Student: The target is a bacterial SnoaL-like domain-containing protein.

Its sequence is: MLFVKEHAMTDSNRGPAQATDPIEIAKRVYEAYVSKDRASIEALIADDFHFTSPRDNRLDRSTYFARCWPNALSTDSFTFVHLVRDGERVFVTYDLRTKEGASFRNTEILTIRNDKLVEAEVFFGWMIPHEAPKRGSL

The starting minibinder is: SLRDYARKMAGILRELIAAVEGGKDLKSGIEKLKELESEFKNDEVLKYQVTMVKAAVVTVSEEPKVDPEIKEMLLGHLKSYLEEVEKEA

This is the structural model for those sequences.
């Protein structure tokens, strides 16, 4: 068996369990969207996965794939603005870009457990560049 | 105006679904989506919806060959949104 774990593993660093950084798992999810790789995204999402957005309340895995996964067709690329880990959660702010150059900023909170995505919460942002509505001061 | 959006979008979605199923080009539907996007440019929520639908259709229209999996993915997406939009029409 592999011996590498014996020489270093104390509790000082991180447990021997999950070797994959949750941020790496998060990045793979977005890469699957860009490549439209259904097999990759299925391998990354847990059986008990739930998805929440302004439009959807705790969709289960099968409903997520039916309703949300097709949005991969709209996605040309992601540019990560922030990727911050807090325990099992990864806070992601990205600019999504379409092939025609439209760009949208969103924030998502991804919960990753046992190297799989178990929950995603989506917070819609705004278009980039953001043309906030003008307000009459009078 | 939500009702006006819903009626126009439903019509465009029906045209696009028929074109995809019939193996026809998608340019007419894309142009109608561009017109709708412009019509609702001051409603950021509706503009976003149009832009994302248009992006999906454009992505598929630029594929040199019709991948059956991608075609089915687009059809499912369009049909699901049509059902949602028809509730508002």
């Amino acid at each position: 068996m592999l011996f590498v774990k014996e020489h270093a593993m104390t509790d000082s660093n991180r447990g021997p369990a999950q070797a994959t950084d949750p941020i790496e798992i998060a990045k793979r999810v977005y890469e699957a969207y860009v490549s439209k790789d259904r097999a990759s995204i299925e391998a990354l999402i847990a059986d008990d996965f739930h998805f929440t957005s302004p439009r959807d309340n705790r969709l289960d895995r099968s409903t997520y794939f039916a309703r949300c996964w097709p949005n991969a067709l709209s996605t040309d690329s992601f540019t990560f603005v922030h990727l911050v880990r807090d325990g099992e959660r990864v806070f992601v702010t990205y600019d999504l870009r379409t092939k025609e150059g439209a760009s949208f900023r969103n924030t998502e909170i991804l919960t990753i457990r046992n190297d799989k995505l178990v929950e995603a919460e989506v917070f819609f942002g705004w278009m980039i560049p953001h043309e906030a509505p003008k307000r009459g001061s009078l | 105006s939500l009702r006006d959006y819903a009626r126009k979008m439903a019509g465009i979605l029906r045209e696009l679904i028929a074109a995809v199923e019939g193996g026809k080009d998608l340019k007419s539907g894309i142009e109608k989506l561009k017109e709708l996007e412009s019509e609702f440019k001051n409603d950021e929520v509706l503009k976003y919806q149009v832009t994302m639908v248009k992006a999906a259709v454009v992505t598929v229209s630029e594929e040199p060959k019709v991948d059956p999996e991608i075609k089915e993915m687009l059809l499912g997406h369009l049909k699901s949104y049509l059902e949602e939009v028809e509730k508002e029409a």

Tutor: All the structures and binding effects we discuss are computed rather than measured, so they may be mistaken.

Student: What happens with Met52→Leu, Ala55→Trp and Thr59→Gln in the binder's third helix?

Tutor: They are predicted to impair binding severely. Originally, Met52 lies against the target's Ser74, Leu96 and Phe104, Ala55 meets its Ser74 and Thr98, and Thr59 hydrogen-bonds to its Leu73 backbone. Tryptophan may crowd the space that alanine occupies, but the variant has no reliable bound structure to confirm that.

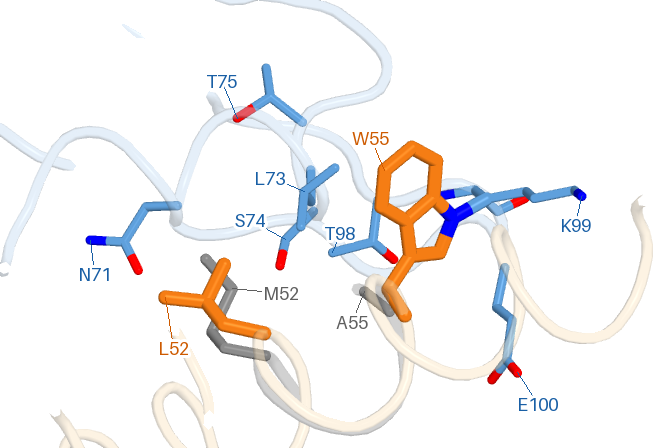
Ala55→Trp and Met52→Leu near target Ser74 and Thr98, with old side chains gray, new ones orange and target residues blue. The close-ups each come from a single predicted structure, whose polar contacts are dashed; the description keeps to bonds found in a majority of the models.

Student: What about Tyr48→Ile with Lys54→Phe, on the same helix?

Tutor: This pair is predicted to impair binding greatly, leaving the binder's placement uncertain. It removes an aromatic ring from beside target Phe104 and the charge that forms a salt bridge with target Glu100. Either loss could matter.

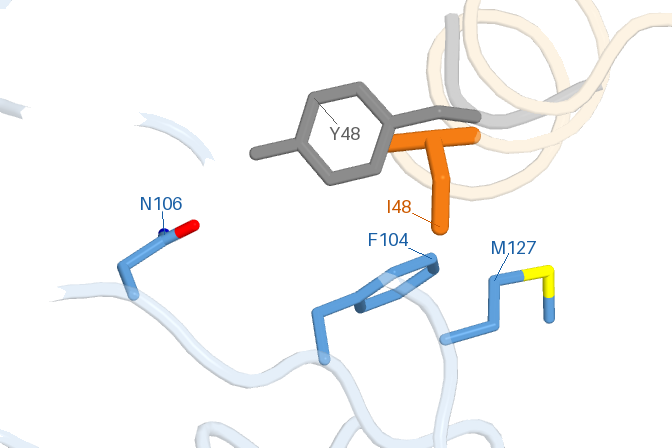
Tyr48→Ile near target Phe104 and Met127, overlaid on the earlier design's pose.

Student: And Lys34→Gln in helix 2 with Glu69→Lys in helix 4?

Tutor: Predicted binding is badly impaired, and no dependable complex emerges. Lys34 only grazes target Glu100 and Glu69 has no consistent partner on the target, so the contacts don't explain it.

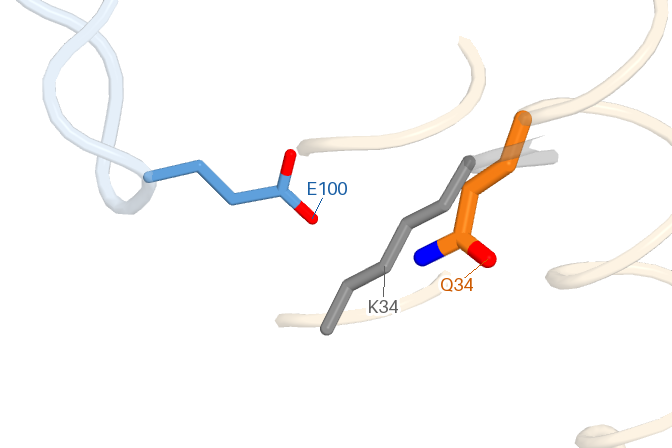
Lys34→Gln near target Glu100.

Student: How do Lys54→His and Glu62→Asp fare in helix 3?

Tutor: They are expected to impair binding sharply, with no trustworthy pose. Glu62 only brushes target Lys99, whereas Lys54 pairs with target Glu100. Histidine is shorter and mostly uncharged, so losing that salt bridge is a plausible cause.

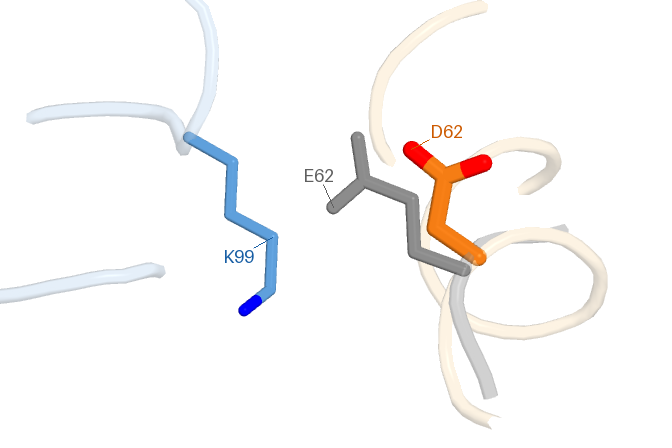
Glu62→Asp near target Lys99, overlaid on the earlier design's pose.

Student: Suppose the substitutions are Met52→Ser and Thr59→Ile?

Tutor: The prediction is strongly impaired binding, again without a clear bound arrangement. Serine probably cannot cover target Leu96 and Phe104 as methionine does, and isoleucine has no hydroxyl to offer the target's Leu73 backbone.

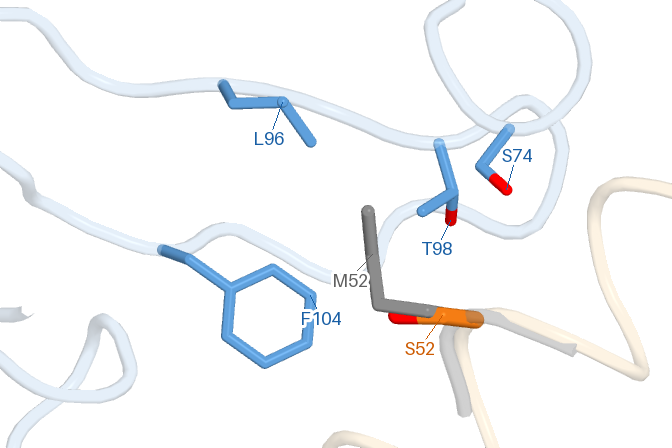
Met52→Ser near target Leu96 and Phe104, overlaid on the earlier design's pose.

Student: What do Ala55→Thr and Met73→Val do?

Tutor: Together they are predicted to impair binding heavily. From helix 4, binder Met73 reaches target Trp69, Pro70 and Leu73. Valine may fall short of this nonpolar patch, while threonine may crowd target Ser74 and Thr98, though the variant's geometry is too uncertain to tell. The starting design remains the current lead.

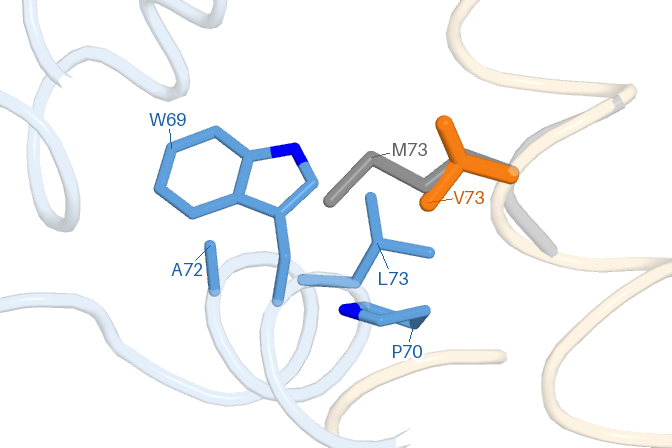
Met73→Val near target Trp69, Pro70 and Leu73, overlaid on the earlier design's pose.

Student: How about Gln49→Glu and Thr51→Ile in helix 3?

Tutor: These are predicted to improve binding, and the variant becomes the current lead. Gln49 hardly reaches target Arg55, but the negatively charged glutamate forms a salt bridge with it. Ile51 keeps threonine's contact with target Phe104 and adds target Ala102. Charge pairing, extra nonpolar contact or both could be responsible.

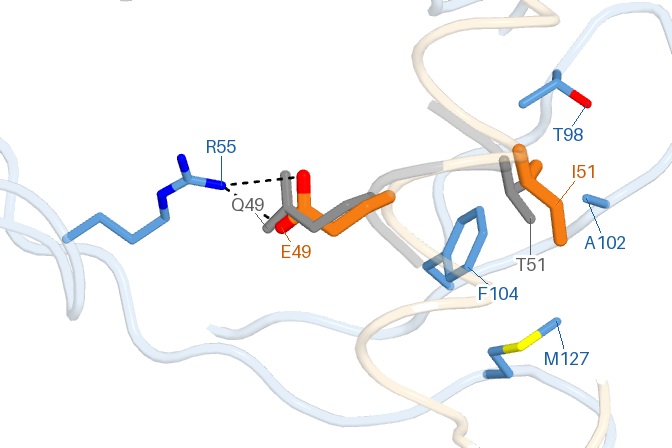
Thr51→Ile and Gln49→Glu near target Arg55, Ala102 and Phe104.

Student: On that background, what comes of Tyr48→Ile and Ala56→Thr?

Tutor: They are predicted to impair binding substantially. Ile48 still meets target Phe104 and adds Phe124, while position 56 trades contact with target Leu73 for a hydrogen bond to Ser74. But the binder shifts, separating its Glu44 from target Met127 and its Met52 from target Ser74. The new contacts apparently don't repay those losses.

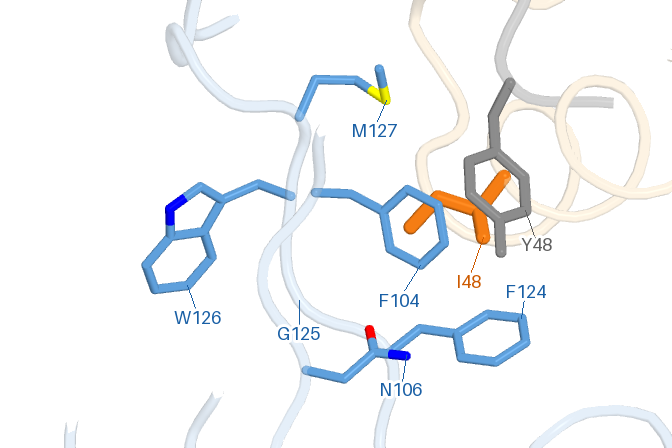
Tyr48→Ile near target Phe104 and Phe124.

Student: What about Glu44→Ile and Ile51→Thr in helix 3, with Tyr81→Ile in helix 4?

Tutor: Predicted binding improves, making this the current lead. Glu44 hydrogen-bonds to the target's His130 and Met127 backbone; Ile44 instead nestles against its Phe104, Trp126 and Met127, a patch that plausibly suits a hydrophobic side chain. The pose shifts, bringing binder Val45 against target Pro54, Arg55 and Phe124, although binder Ala55 leaves target Thr98 and binder Thr59 loses its bond to target Leu73.

Position 51 returns to threonine and gives up target Ala102, while neither residue at 81 makes steady contact. No substitution can take sole credit.

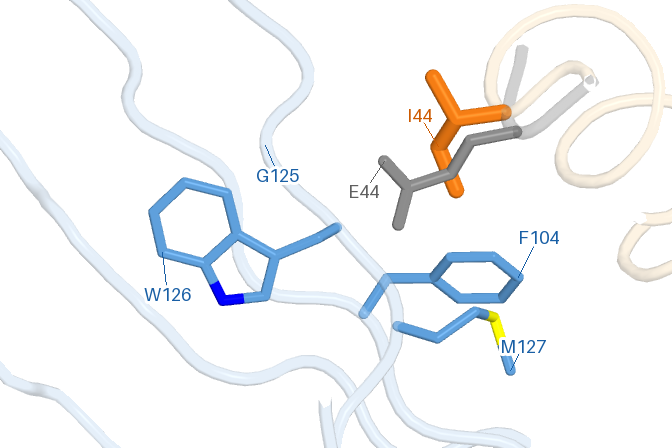
Glu44→Ile near target Phe104, Trp126 and Met127, with the old binder overlaid on the new pose.

Student: And Leu2→Ile in helix 1, with Tyr48→Trp and Met52→Asp?

Tutor: That combination is predicted to impair binding severely. Position 2 loses only a faint touch with target Arg55. Trp48 gains target Asn106 and Met127 but leaves Leu96, and Asp52 abandons target Asn71, Ser74 and Leu96 for a salt bridge with Arg55. Binder Ile44 also loses target Trp126 and Met127. A salt bridge seems a poor exchange for so much packing.

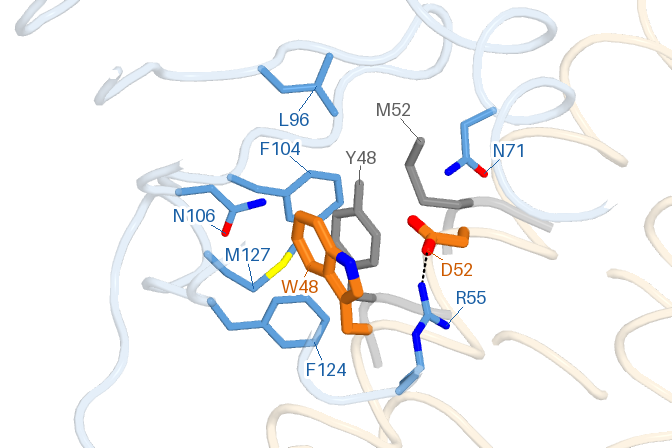
Tyr48→Trp and Met52→Asp near target Arg55, Leu96 and Phe104.

Student: What follows from Met52→Ser, Ala56→Lys and Ile81→Glu?

Tutor: They are expected to impair binding. Ser52 and Lys56 both hydrogen-bond to target Asn71, and Glu81 pairs with target Arg55. However, methionine's contact with target Leu96 disappears, and binder Ile44 again parts from target Trp126 and Met127. The nonpolar losses may outweigh the polar gains.

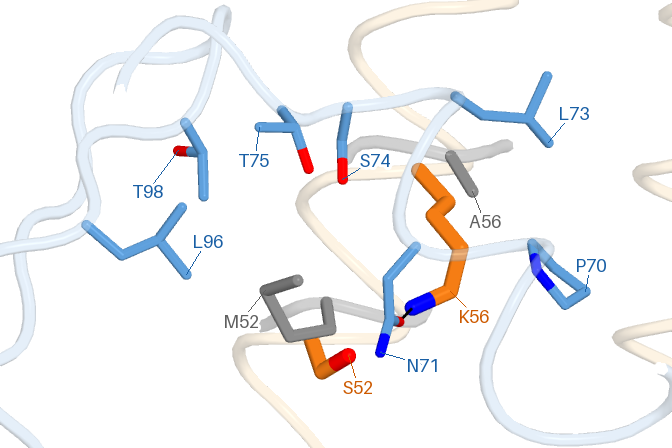
Met52→Ser and Ala56→Lys near target Asn71, Leu73 and Leu96.

Student: How does Met52→Gln with Met73→Lys compare?

Tutor: It is predicted to impair binding greatly, and the binder cannot be placed reliably. Both replacements are long and flexible like methionine, but their polar or charged ends probably suit target Leu96, Trp69 and Leu73 poorly.

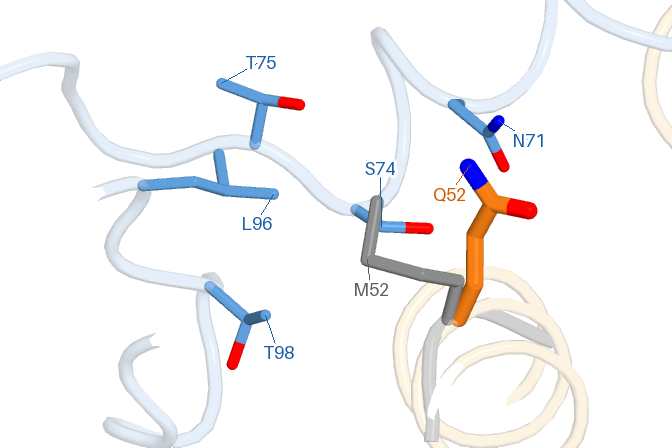
Met52→Gln near target Asn71, Ser74 and Leu96, overlaid on the earlier design's pose.

Student: What about Asn42→Gln in a loop, plus Leu74→Trp and Ser80→Ala in helix 4?

Tutor: Modelled binding is strongly impaired. Gln42, like asparagine, only skims the target around Pro133, and Trp74 meets target Leu73 as leucine does, gaining no partner for its bulk. Ala80 loses serine's hydrogen bond to target Arg67. That loss or crowding by tryptophan may contribute, and binder Ile44 and Tyr48 lose contacts too.

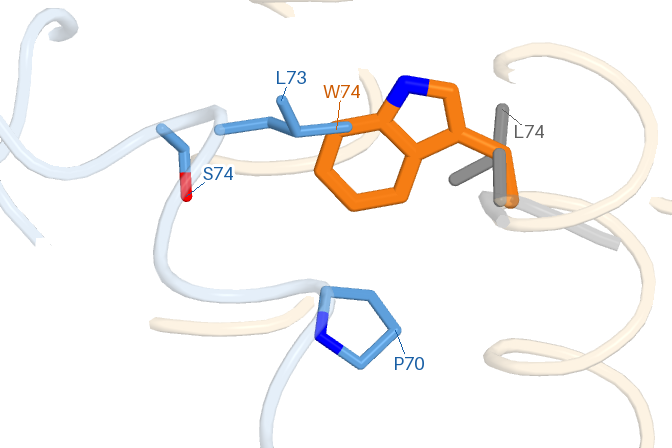
Leu74→Trp near target Pro70, Leu73 and Ser74.

Student: And Lys47→Leu with Ala56→Val in helix 3?

Tutor: This pair is predicted to improve binding and is carried into the current lead. Leu47 rests against target Met127 as lysine does, perhaps matching that nonpolar side chain better. Val56 only lightly touches target Pro70, Asn71, Leu73 and Ser74, giving up alanine's closer packing and backbone hydrogen bond.

Nearby, binder Met52 gains target Thr98 and Phe104, and binder Ala55 regains target Thr98. There are losses too, including Met52's bond to target Ser74, so the benefit may lie in the overall fit.

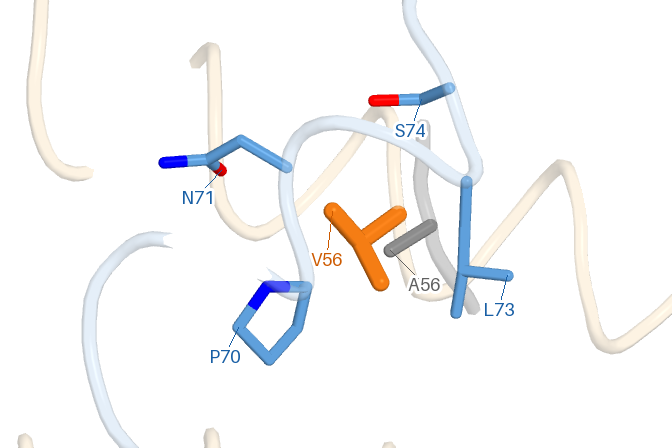
Ala56→Val near target Pro70, Asn71, Leu73 and Ser74.

Student: What happens with Tyr48→Ile, Met52→Ile and Thr59→Tyr?

Tutor: The three are predicted to impair binding. Ile48 keeps target Phe104 and Phe124, and position 59 moves from target Ser74 to Leu73 and Lys99. Ile52 loses target Leu96 and Thr98, suggesting that a branched side chain lacks methionine's reach, though its effect isn't isolated.

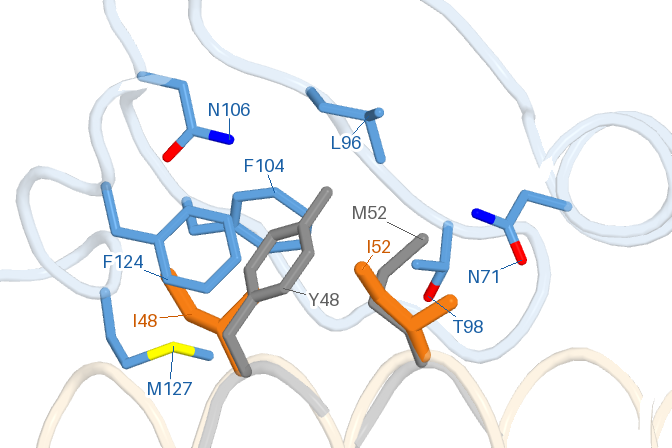
Met52→Ile and Tyr48→Ile near target Leu96, Thr98, Phe104 and Phe124.

Student: How do Tyr48→Phe and Thr59→Leu fare?

Tutor: Impaired binding is the prediction. Phe48 keeps tyrosine's partners and adds target Leu96, while Leu59 exchanges target Ser74 for Leu73. Binder Met52 loses target Phe104, and binder Asn42 loses target Pro133. These mixed changes offer no clear explanation.

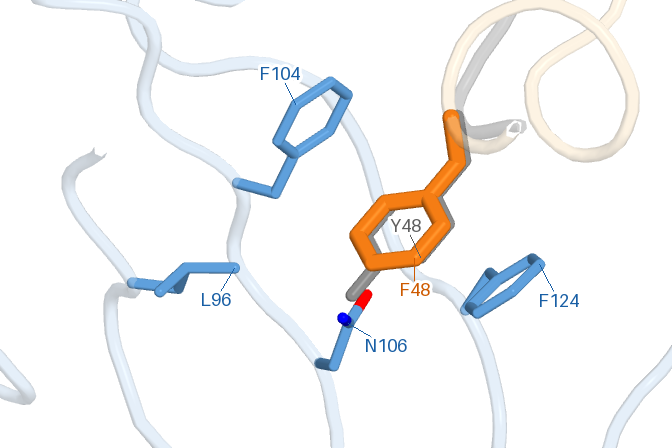
Tyr48→Phe near target Leu96, Phe104 and Phe124.

Student: What do Ile44→Met and His77→Leu do?

Tutor: They are predicted to impair binding. Met44 retains target Phe104 and Trp126 and adds Met127. In helix 4, Leu77 still touches target Pro70 but cannot make histidine's hydrogen bond to the target's Arg67 backbone, which may matter more than the added packing.

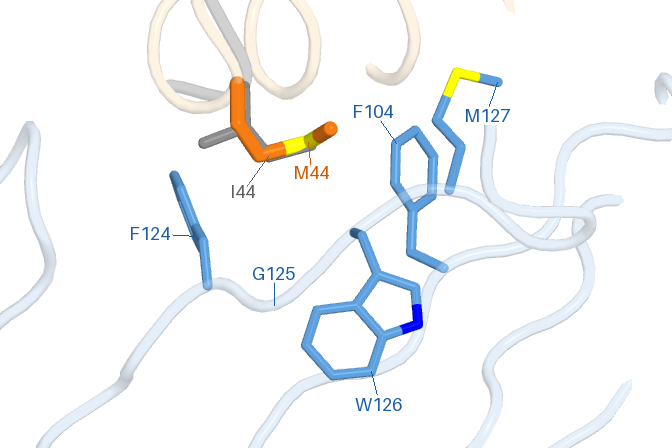
Ile44→Met near target Phe104, Trp126 and Met127.

Student: Which design ranks highest overall?

Tutor: The current lead, which is predicted to bind far better than the start. It carries Glu44→Ile, Lys47→Leu, Gln49→Glu, Ala56→Val and Tyr81→Ile.

Its sequence is: SLRDYARKMAGILRELIAAVEGGKDLKSGIEKLKELESEFKNDIVLLYEVTMVKAVVVTVSEEPKVDPEIKEMLLGHLKSILEEVEKEA

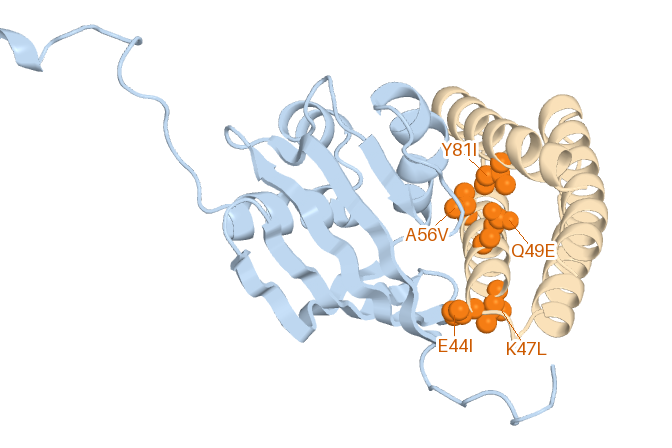
The final complex, with the target pale blue, the binder pale orange and side chains that differ from the start as orange spheres.

Student: So what does this target want from a binder?

Tutor: The substitutions come in groups, so individual preferences are inferences. The predictions favor a largely hydrophobic face on helix 3, with binder Ile44, Val45, Leu47, Tyr48 and Met52 covering the target's strands around Leu96, Phe104, Phe124, Trp126 and Met127. Compact side chains suit the positions further along: alanine at 55, valine at 56 and threonine at 59. On helix 4, nonpolar Ile70 and Met73 cover the target's helical patch around Leu73.

Around that core, they favor matched polar partners: binder Glu49 and Glu88 with target Arg55, binder Lys54 with target Glu100, and binder His77, Ser80 and Glu84 with target Arg67.

They argue against replacing binder Tyr48, Met52, Lys54, Thr59 or Met73, since every variant that does so ranks lower, and against tryptophan at 55 or 74. They also disfavor gaining a hydrogen bond or salt bridge at the expense of the central hydrophobic packing.